# Side-chain changes in a minibinder against Gp37

The site on the Gp37 protein from Eubacteriales posed a mixed chemical problem. A helix presented aromatic and aliphatic side chains next to charged ones, and a neighbouring strand and loop offered backbone groups for hydrogen bonding. A binder had to cover the nonpolar surface without leaving the polar groups buried and unpaired. All structures and binding effects described here were computed, not measured.

Target sequence: MQAVSSLQKIQDWLQQLIVKEHIQLKQPQEDDQTDRYTLVAPAVHVGYIPPKGELYPQGGIRIPCLVVGTSEVSGDEDNDTMNLQITAVVWDPGIQSTIGADAPMQLSANFSGYITLLNLLDRVKLWIRREDGIAGRFHLESPVKLKTYEEQPWPYWYGYLTCTVSGIPDPETRYADALN

Starting binder sequence: SKEDKAEELFAEFMKELQKKFNKIFKKILDEMNDDDDYDMEDARKRLEQEFQKVWEKQYKKFKKKLKKA

The predicted pose of the binder on its target:
């Protein structure tokens, strides 16, 4: 699968950028606990989270994270492109996560998860749009569009970006390797 | 009990807030997608302003429902 190899290269590239730029996001210390967390570098997974359907719980991924995948394989005669989807998944209960400590009436407009998503997705968009290319191999072929999932299972927040990239390895080389 | 009803009303309030906030977020993202020169700080400020408006309206509705319960 040439797309999987390309996704893994993009995964490694994103991991390097996260470390280099010191990106840290909240991680809960226990499931469903809203008042205790640490700050961690988001994980980067290869996979796909559909825009519809039940988002939560999502097995096999650590949150906060980026999930790098393809929404569908682009097939034209040039065969070197891929539809890239990068999903951001963050945990952010806001101050309302301590409602038991505050009266139920002490709710504020503290849905900071959307701001955290916006900042993270914009940062990834800026990385993708750099003239140096993506992971030293791939080139952006479309606008980068920022999107949100239809429902957000508080305190987890999901957003994504999409674009088309080129530079996917030659299918003939892949087939020759498999035969040997 | 009054506590059970309050919890039910609060859950409804949070669900409606989240639905409205998600629509606003989608709108802001769509505008950013149409403008290559968008200003990230302006997008954040506008998002917060629109959230505040929705919050205030929905909170007033929630308080009225609590008073009647």
């Amino acid at each position: 699968m040439q797309a999987v190899s390309s996704l893994q290269k993009i995964q490694d590239w994103l991991q390097q950028l996260i470390v280099k730029e010191h990106i840290q996001l909240k991680q809960p210390q226990e499931d469903d606990q809203t008042d205790r967390y640490t700050l961690v570098a988001p994980a980067v997974h290869v996979g796909y989270i559909p825009p519809k359907g039940e988002l939560y719980p999502q097995g096999g991924i650590r949150i906060p994270c980026l999930v790098v995948g393809t929404s569908e394989v682009s097939g034209d005669e040039d065969n070197d492109t891929m539809n890239l989807q990068i999903t951001a998944v963050v945990w952010d209960p806001g101050i309302q996560s301590t409602i038991g400590a505050d009266a139920p009436m002490q709710l504020s407009a503290n849905f900071s998860g959307y701001i955290t998503l916006l900042n993270l997705l914009d940062r990834v968009k800026l990385w993708i749009r750099r003239e140096d290319g993506i992971a030293g191999r791939f080139h952006l072929e479309s606008p980068v569009k920022l999107k949100t999932y239809e429902e957000q299972p508080w305190p987890y927040w999901y957003g994504y970006l999409t674009c088309t990239v080129s530079g996917i390895p030659d299918p003939e080389t892949r087939y020759a390797d498999a035969l040997n | 009990s009054k506590e059970d009803k309050a919890e039910e009303l609060f859950a409804e309030f949070m669900k409606e807030l989240q639905k409205k906030f998600n629509k606003i977020f989608k709108k802001i993202l769509d505008e950013m997608n149409d403008d290559d020169d968008y200003d990230m700080e302006d997008a954040r400020k506008r998002l917060e302003q629109e959230f505040q408006k929705v919050w205030e309206k929905q909170y007033k509705k929630f308080k009225k429902k609590l008073k009647k319960a």

The 69-residue binder met the target with two helices and the loop between them. Its first helix ran past target Phe111, Tyr114 and Leu118 and along the strand from Lys145 to Thr148. Its second helix touched target Ile115, Asn119 and the loop around Leu107. Each design was made from, and compared with, the best sequence so far, called the template.

Design 1. The K26T+L66D variant's predicted affinity for the target was essentially maintained. In the binder's first helix, Lys26 had packed against target Thr148, which the shorter threonine only grazed. Near the end of the second helix, aspartate gave up the contact of Leu66 with target Met105. Binder Asn22 and Leu29 also lost interactions with Thr148, yet these losses together appeared to cost little. The template was unchanged.

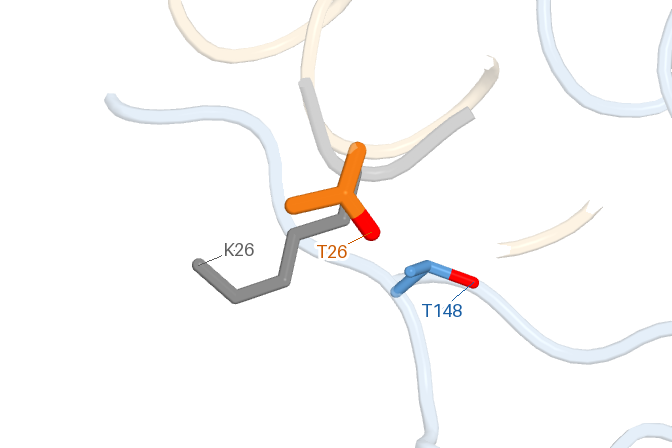
K26T beside target Thr148, with the old side chain in gray, the new one in orange and target residues in blue. The close-ups each come from a single predicted structure, whose polar contacts are dashed; a bond that most other predictions lack is treated as absent in the text.

Design 2. The W55H variant showed about the same predicted binding. Trp55, in the binder's second helix, had lain against target Leu107, Ser108 and Ala109, whereas the smaller histidine reached only Leu107. The broad indole ring therefore seemed dispensable at this loop. The change was not adopted.

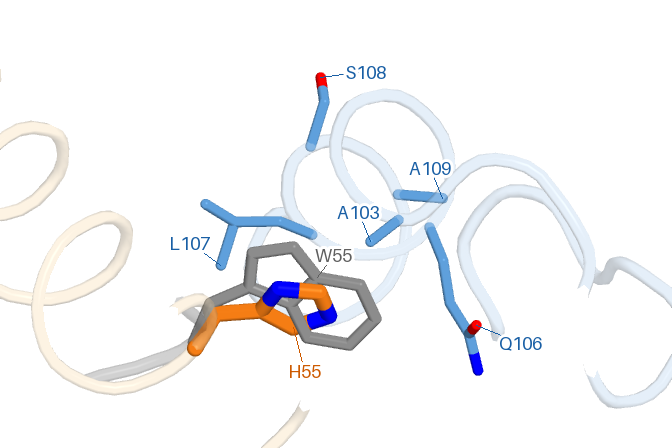
W55H with target Ala103, Gln106, Leu107, Ser108 and Ala109.

Design 3. On this prediction, M40F+R44E would make binding scarcely different. At position 40 in the binder's second helix, phenylalanine kept the methionine's contacts with target Leu118 and Asp122 and added Asn119. Glu44 still touched target Ile115 but lacked the hydrogen bond from Arg44 to target Asn119. The effects may each have been small or may have cancelled, and neither change was kept.

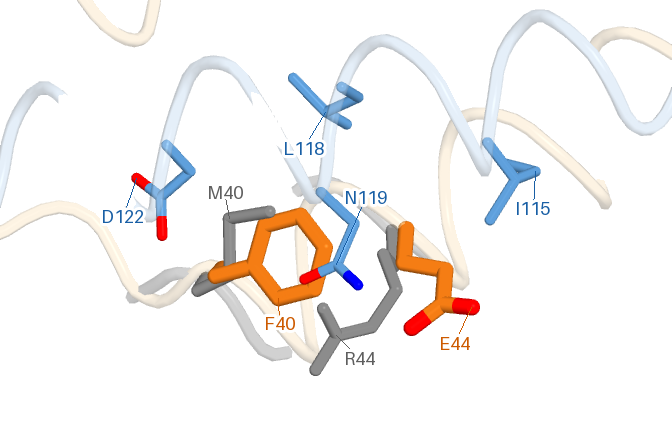
M40F+R44E with target Ile115, Leu118, Asn119 and Asp122.

Design 4. In this binder, D36E did not appreciably alter predicted binding. The change lengthened an acidic side chain in the binder's connecting loop. Neither form made a lasting contact with the target, which was consistent with the neutral result. The starting sequence remained the template.

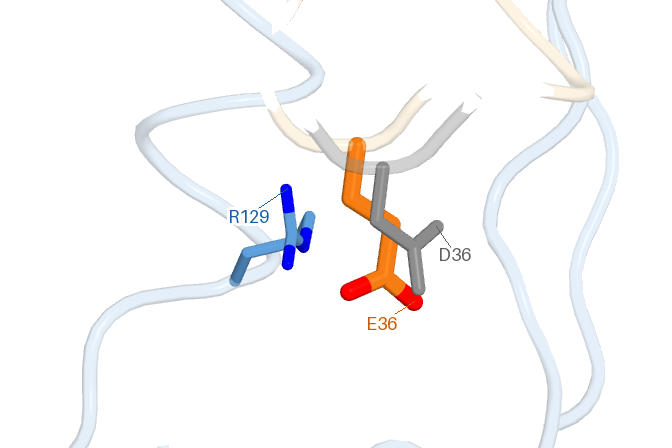
D36E near target Arg129.

Design 5. The sequence containing L29F was predicted to bind the target more loosely. Leu29, in the binder's first helix, had rested on target Leu146, Lys147 and Thr148. Phenylalanine retained these and also reached target Leu118 and Leu121, so lost contact did not explain the decline. The rigid ring may have fitted poorly between the target's helix and strand. Leu29 was retained.

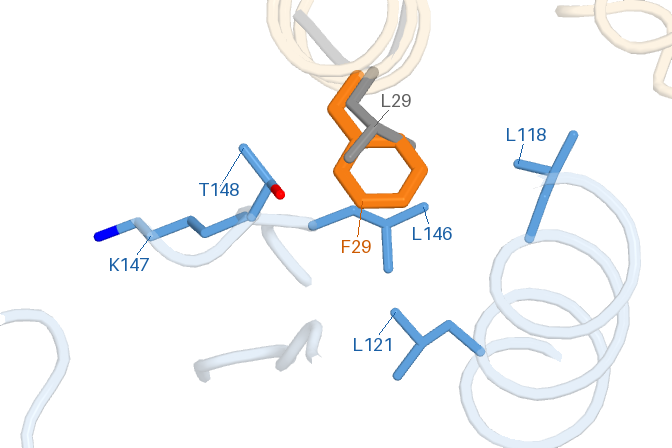
L29F among target Leu118, Leu121, Leu146, Lys147 and Thr148.

Design 6. The A43M variant's predicted affinity for the target increased. Neither alanine nor methionine at this position in the binder's second helix touched the target consistently. The gains lay in the binder's loop, where Asp36 now formed salt bridges with target Lys125 and Arg129, and Tyr38 gained a hydrogen bond to Lys125. The larger side chain may have packed within the binder and positioned the loop against these basic residues. This design became the template.

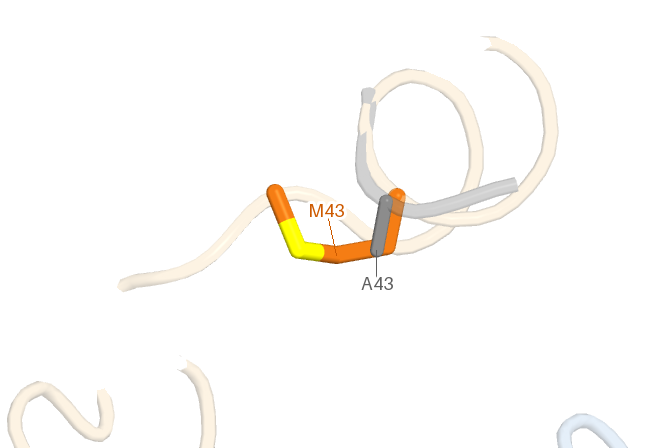
A43M, with no target residue close enough to be drawn.

Design 7. The L29F+Y59H variant showed much poorer predicted binding. Binder Phe29 again added target Leu118 to the leucine's strand contacts. In the second helix, His59 lost the faint contact that Tyr59 had made with target Gln106 and Leu107. The result agreed with design 5, although the larger drop could not be assigned to either change alone. Both were discarded.

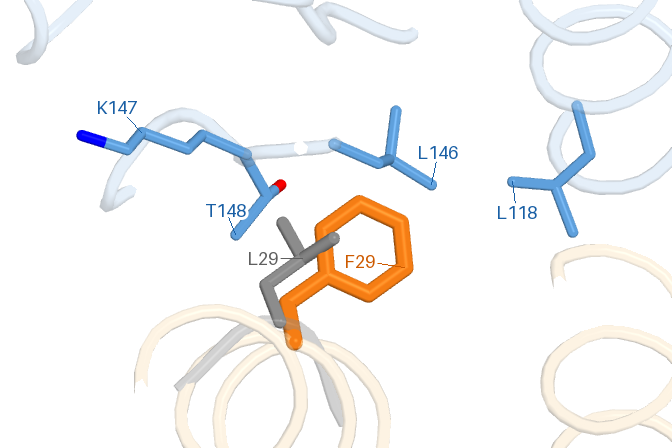
L29F with target Leu118, Leu146, Lys147 and Thr148, the old binder laid onto the new pose.

Design 8. On this prediction, K26H+F51W would make binding far weaker. Binder His26 touched target Glu150 instead of Thr148. In the second helix, Phe51 had packed against target Phe111 and Tyr114, but tryptophan kept only Phe111. The binder shifted, losing the hydrogen bond from its Asn22 to Tyr114 and the contact of its Met32 with target Leu118. The bulkier ring may have displaced it, but the histidine could also have contributed. The template stood.

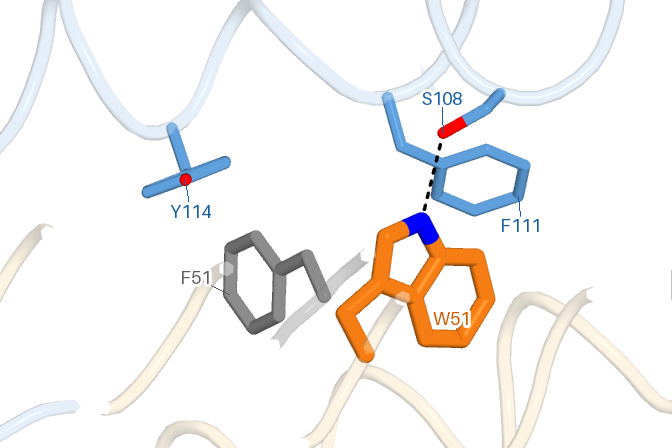
F51W with target Ser108, Phe111 and Tyr114.

Design 9. In this binder, F25Y reduced predicted binding. Phe25, in the first helix, had occupied a largely nonpolar patch formed by target Tyr114, Leu117, Leu118 and Thr148. Tyrosine lay instead along target Glu150 to Gln152 and Trp157, hydrogen bonding to Thr148, Gln152 and the backbone of Tyr149. Binder Asn22 lost its bond to Tyr114. The hydroxyl probably favored polar surroundings, and its new bonds apparently did not repay the lost packing. Phe25 was retained.

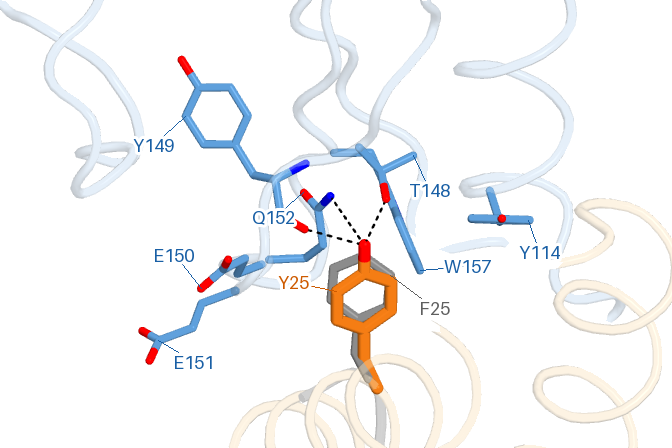
F25Y with target Tyr114, Thr148 to Gln152 and Trp157, the old binder laid onto the new pose.

Design 10. The sequence containing Y38I was predicted to bind the target much more loosely. Tyr38, in the binder's loop, had hydrogen bonded to target Asp122 and Lys125. Isoleucine, which has no hydroxyl, bonded to Lys125 only through its backbone and packed against target Leu146. The binder moved, and its Phe25 and Met32 lost contact with target Leu117 and Leu118, respectively. This suggested that the tyrosine helped to anchor the whole interface, and the change was rejected.

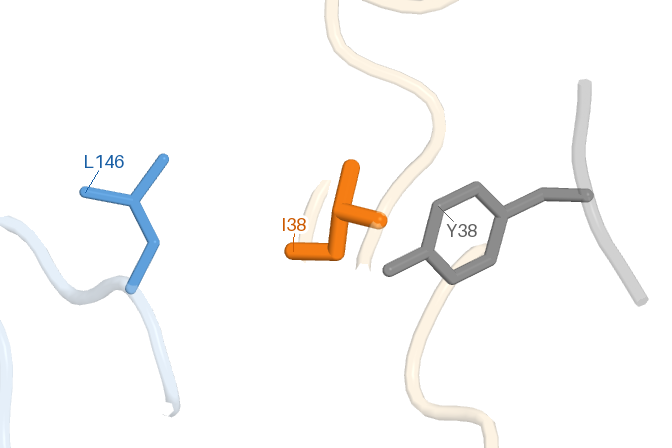
Y38I beside target Leu146, the old binder laid onto the new pose.

Design 11. The D36E+Y38L variant's predicted affinity for the target decreased sharply. In the template, binder Asp36 and Tyr38 had together engaged target Asp122, Lys125 and Arg129. The variant could not be placed reliably, so its contacts were unknown. Loss of the tyrosine was a plausible cause, given design 10. D36E could not be cleared, however, because its neutral result had come before Asp36 formed salt bridges. Neither change was kept.

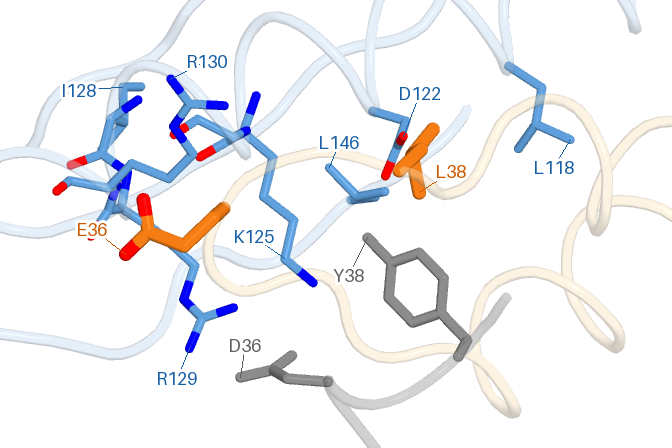
D36E+Y38L near target Asp122, Lys125, Arg129 and Leu146, the variant laid onto the earlier design's pose.

Design 12. The F25T variant showed poorer predicted binding. Binder Thr25 touched target Tyr114 but no longer reached Leu117, Leu118 or Thr148. Binder Leu29 gained contact with Leu118, evidently without making up the difference. Taken with design 9, this suggested that the patch suited a side chain that was both large and nonpolar. The template was unchanged.

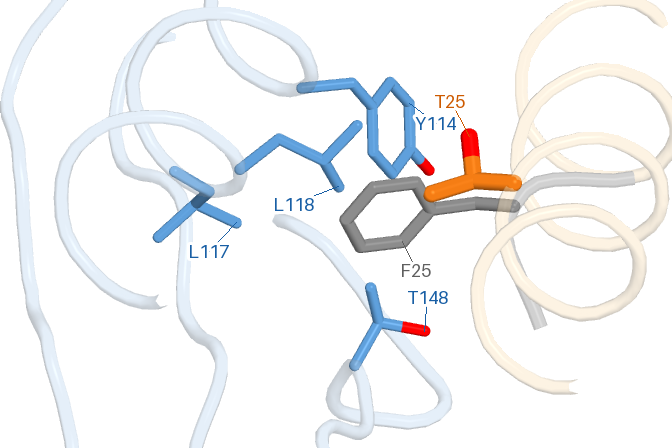
F25T with target Tyr114, Leu117, Leu118 and Thr148.

Design 13. On this prediction, F10M+F51Y would leave binding much as it was. Early in the binder's first helix, Phe10 had packed against target Leu107, whereas methionine merely brushed target Ile99. Binder Tyr51 kept target Phe111 but lost Tyr114. Tryptophan had lost the same contact in design 8, so that loss alone was unlikely to explain the earlier drop. Neither change was carried forward.

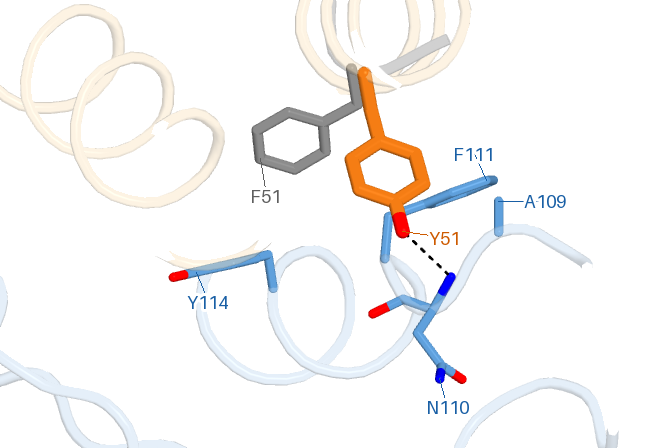
F51Y with target Ala109, Asn110, Phe111 and Tyr114.

Design 14. In this binder, F21K+L29Q greatly reduced predicted binding. Both changes put polar groups on the nonpolar face of the first helix, where Phe21 had covered target Phe111 and Tyr114 and Leu29 had met the target's strand. No dependable bound arrangement emerged. Burying a charge and an amide there would probably be costly, but their separate effects were unresolved. Both were discarded.

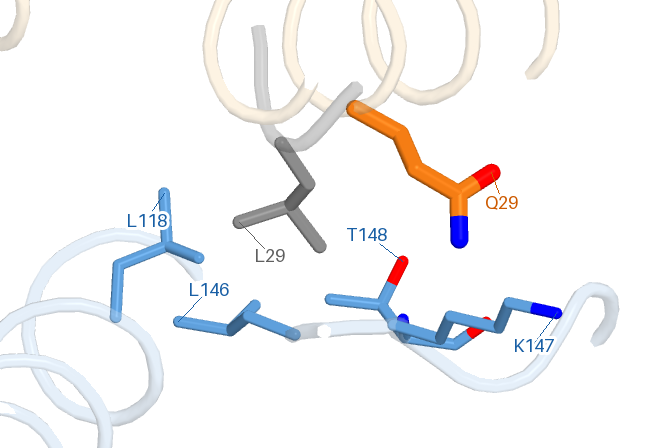
L29Q with target Leu118, Leu146, Lys147 and Thr148.

Design 15. The sequence containing K26Q+W55H was predicted to bind the target more tightly. Binder Gln26 kept the lysine's packing against target Thr148 and added a hydrogen bond to that residue's backbone. Binder His55 gave up the tryptophan's loop contacts, apart from a light touch on target Ala109. Binder Gln18 exchanged its bond to the backbone of target Gln152 for one to Tyr114, which binder Leu47 now also touched. The glutamine's amide was a plausible source of the gain, since W55H had been neutral in the starting sequence, but K26Q was never tested alone. Both changes entered the template.

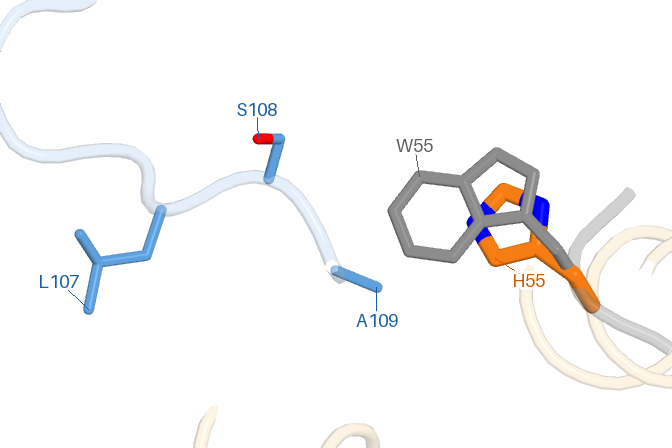
W55H with target Leu107, Ser108 and Ala109.

Design 16. The M14Q+F51L variant's predicted affinity for the target was roughly maintained. Binder Met14, in the first helix, had no persistent target contact in this template, and glutamine made none either. Binder Leu51 kept the phenylalanine's contact with target Tyr114 and also reached Phe111, suggesting that an aromatic ring was not required there. The changes were not adopted.

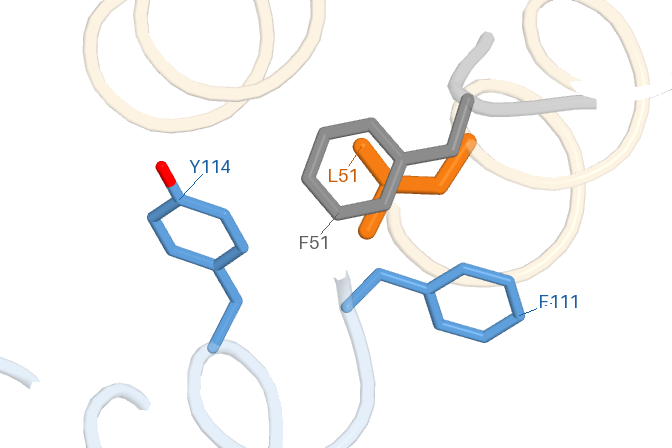
F51L with target Phe111 and Tyr114.

The best sequence overall was design 15, which carried K26Q+A43M+W55H. It was predicted to bind better than the starting binder, and its interface was modelled with confidence.

Final binder sequence: SKEDKAEELFAEFMKELQKKFNKIFQKILDEMNDDDDYDMEDMRKRLEQEFQKVHEKQYKKFKKKLKKA

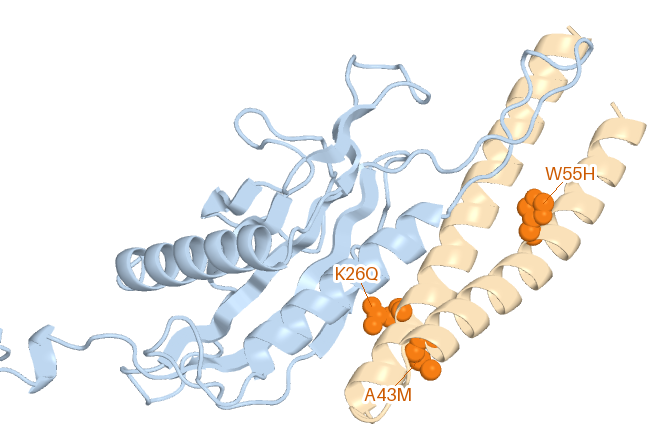
The final complex, with the target in pale blue, the binder in pale orange and the side chains that differ from the start as orange spheres.

For this target, the predictions favored a closely fitted nonpolar core bordered by polar contacts. Binder Phe25 suited the patch around target Tyr114, Leu117 and Leu118, and Leu29 suited the strand from Leu146 to Thr148. Binder Phe21 covered target Phe111 and Tyr114, although it was never changed alone. At the border, the favored design used the amides of binder Asn22, Gln26 and Asn33 to bond to the target's backbone. It also set Tyr38 and Asp36 against target Asp122, Lys125 and Arg129, apparently helped by Met43 from outside the interface.

The predictions argued against tyrosine or threonine at binder position 25, phenylalanine at 29 and an aliphatic residue at 38. They also disfavored making positions 21 and 29 polar together, and pairing His26 with Trp51. Binder positions 10, 14, 55 and 66 appeared tolerant, as did position 51 toward leucine or tyrosine. Additional contacts did not ensure better predicted binding, and the favored changes were those that left the core packing intact while polar bonds formed around it.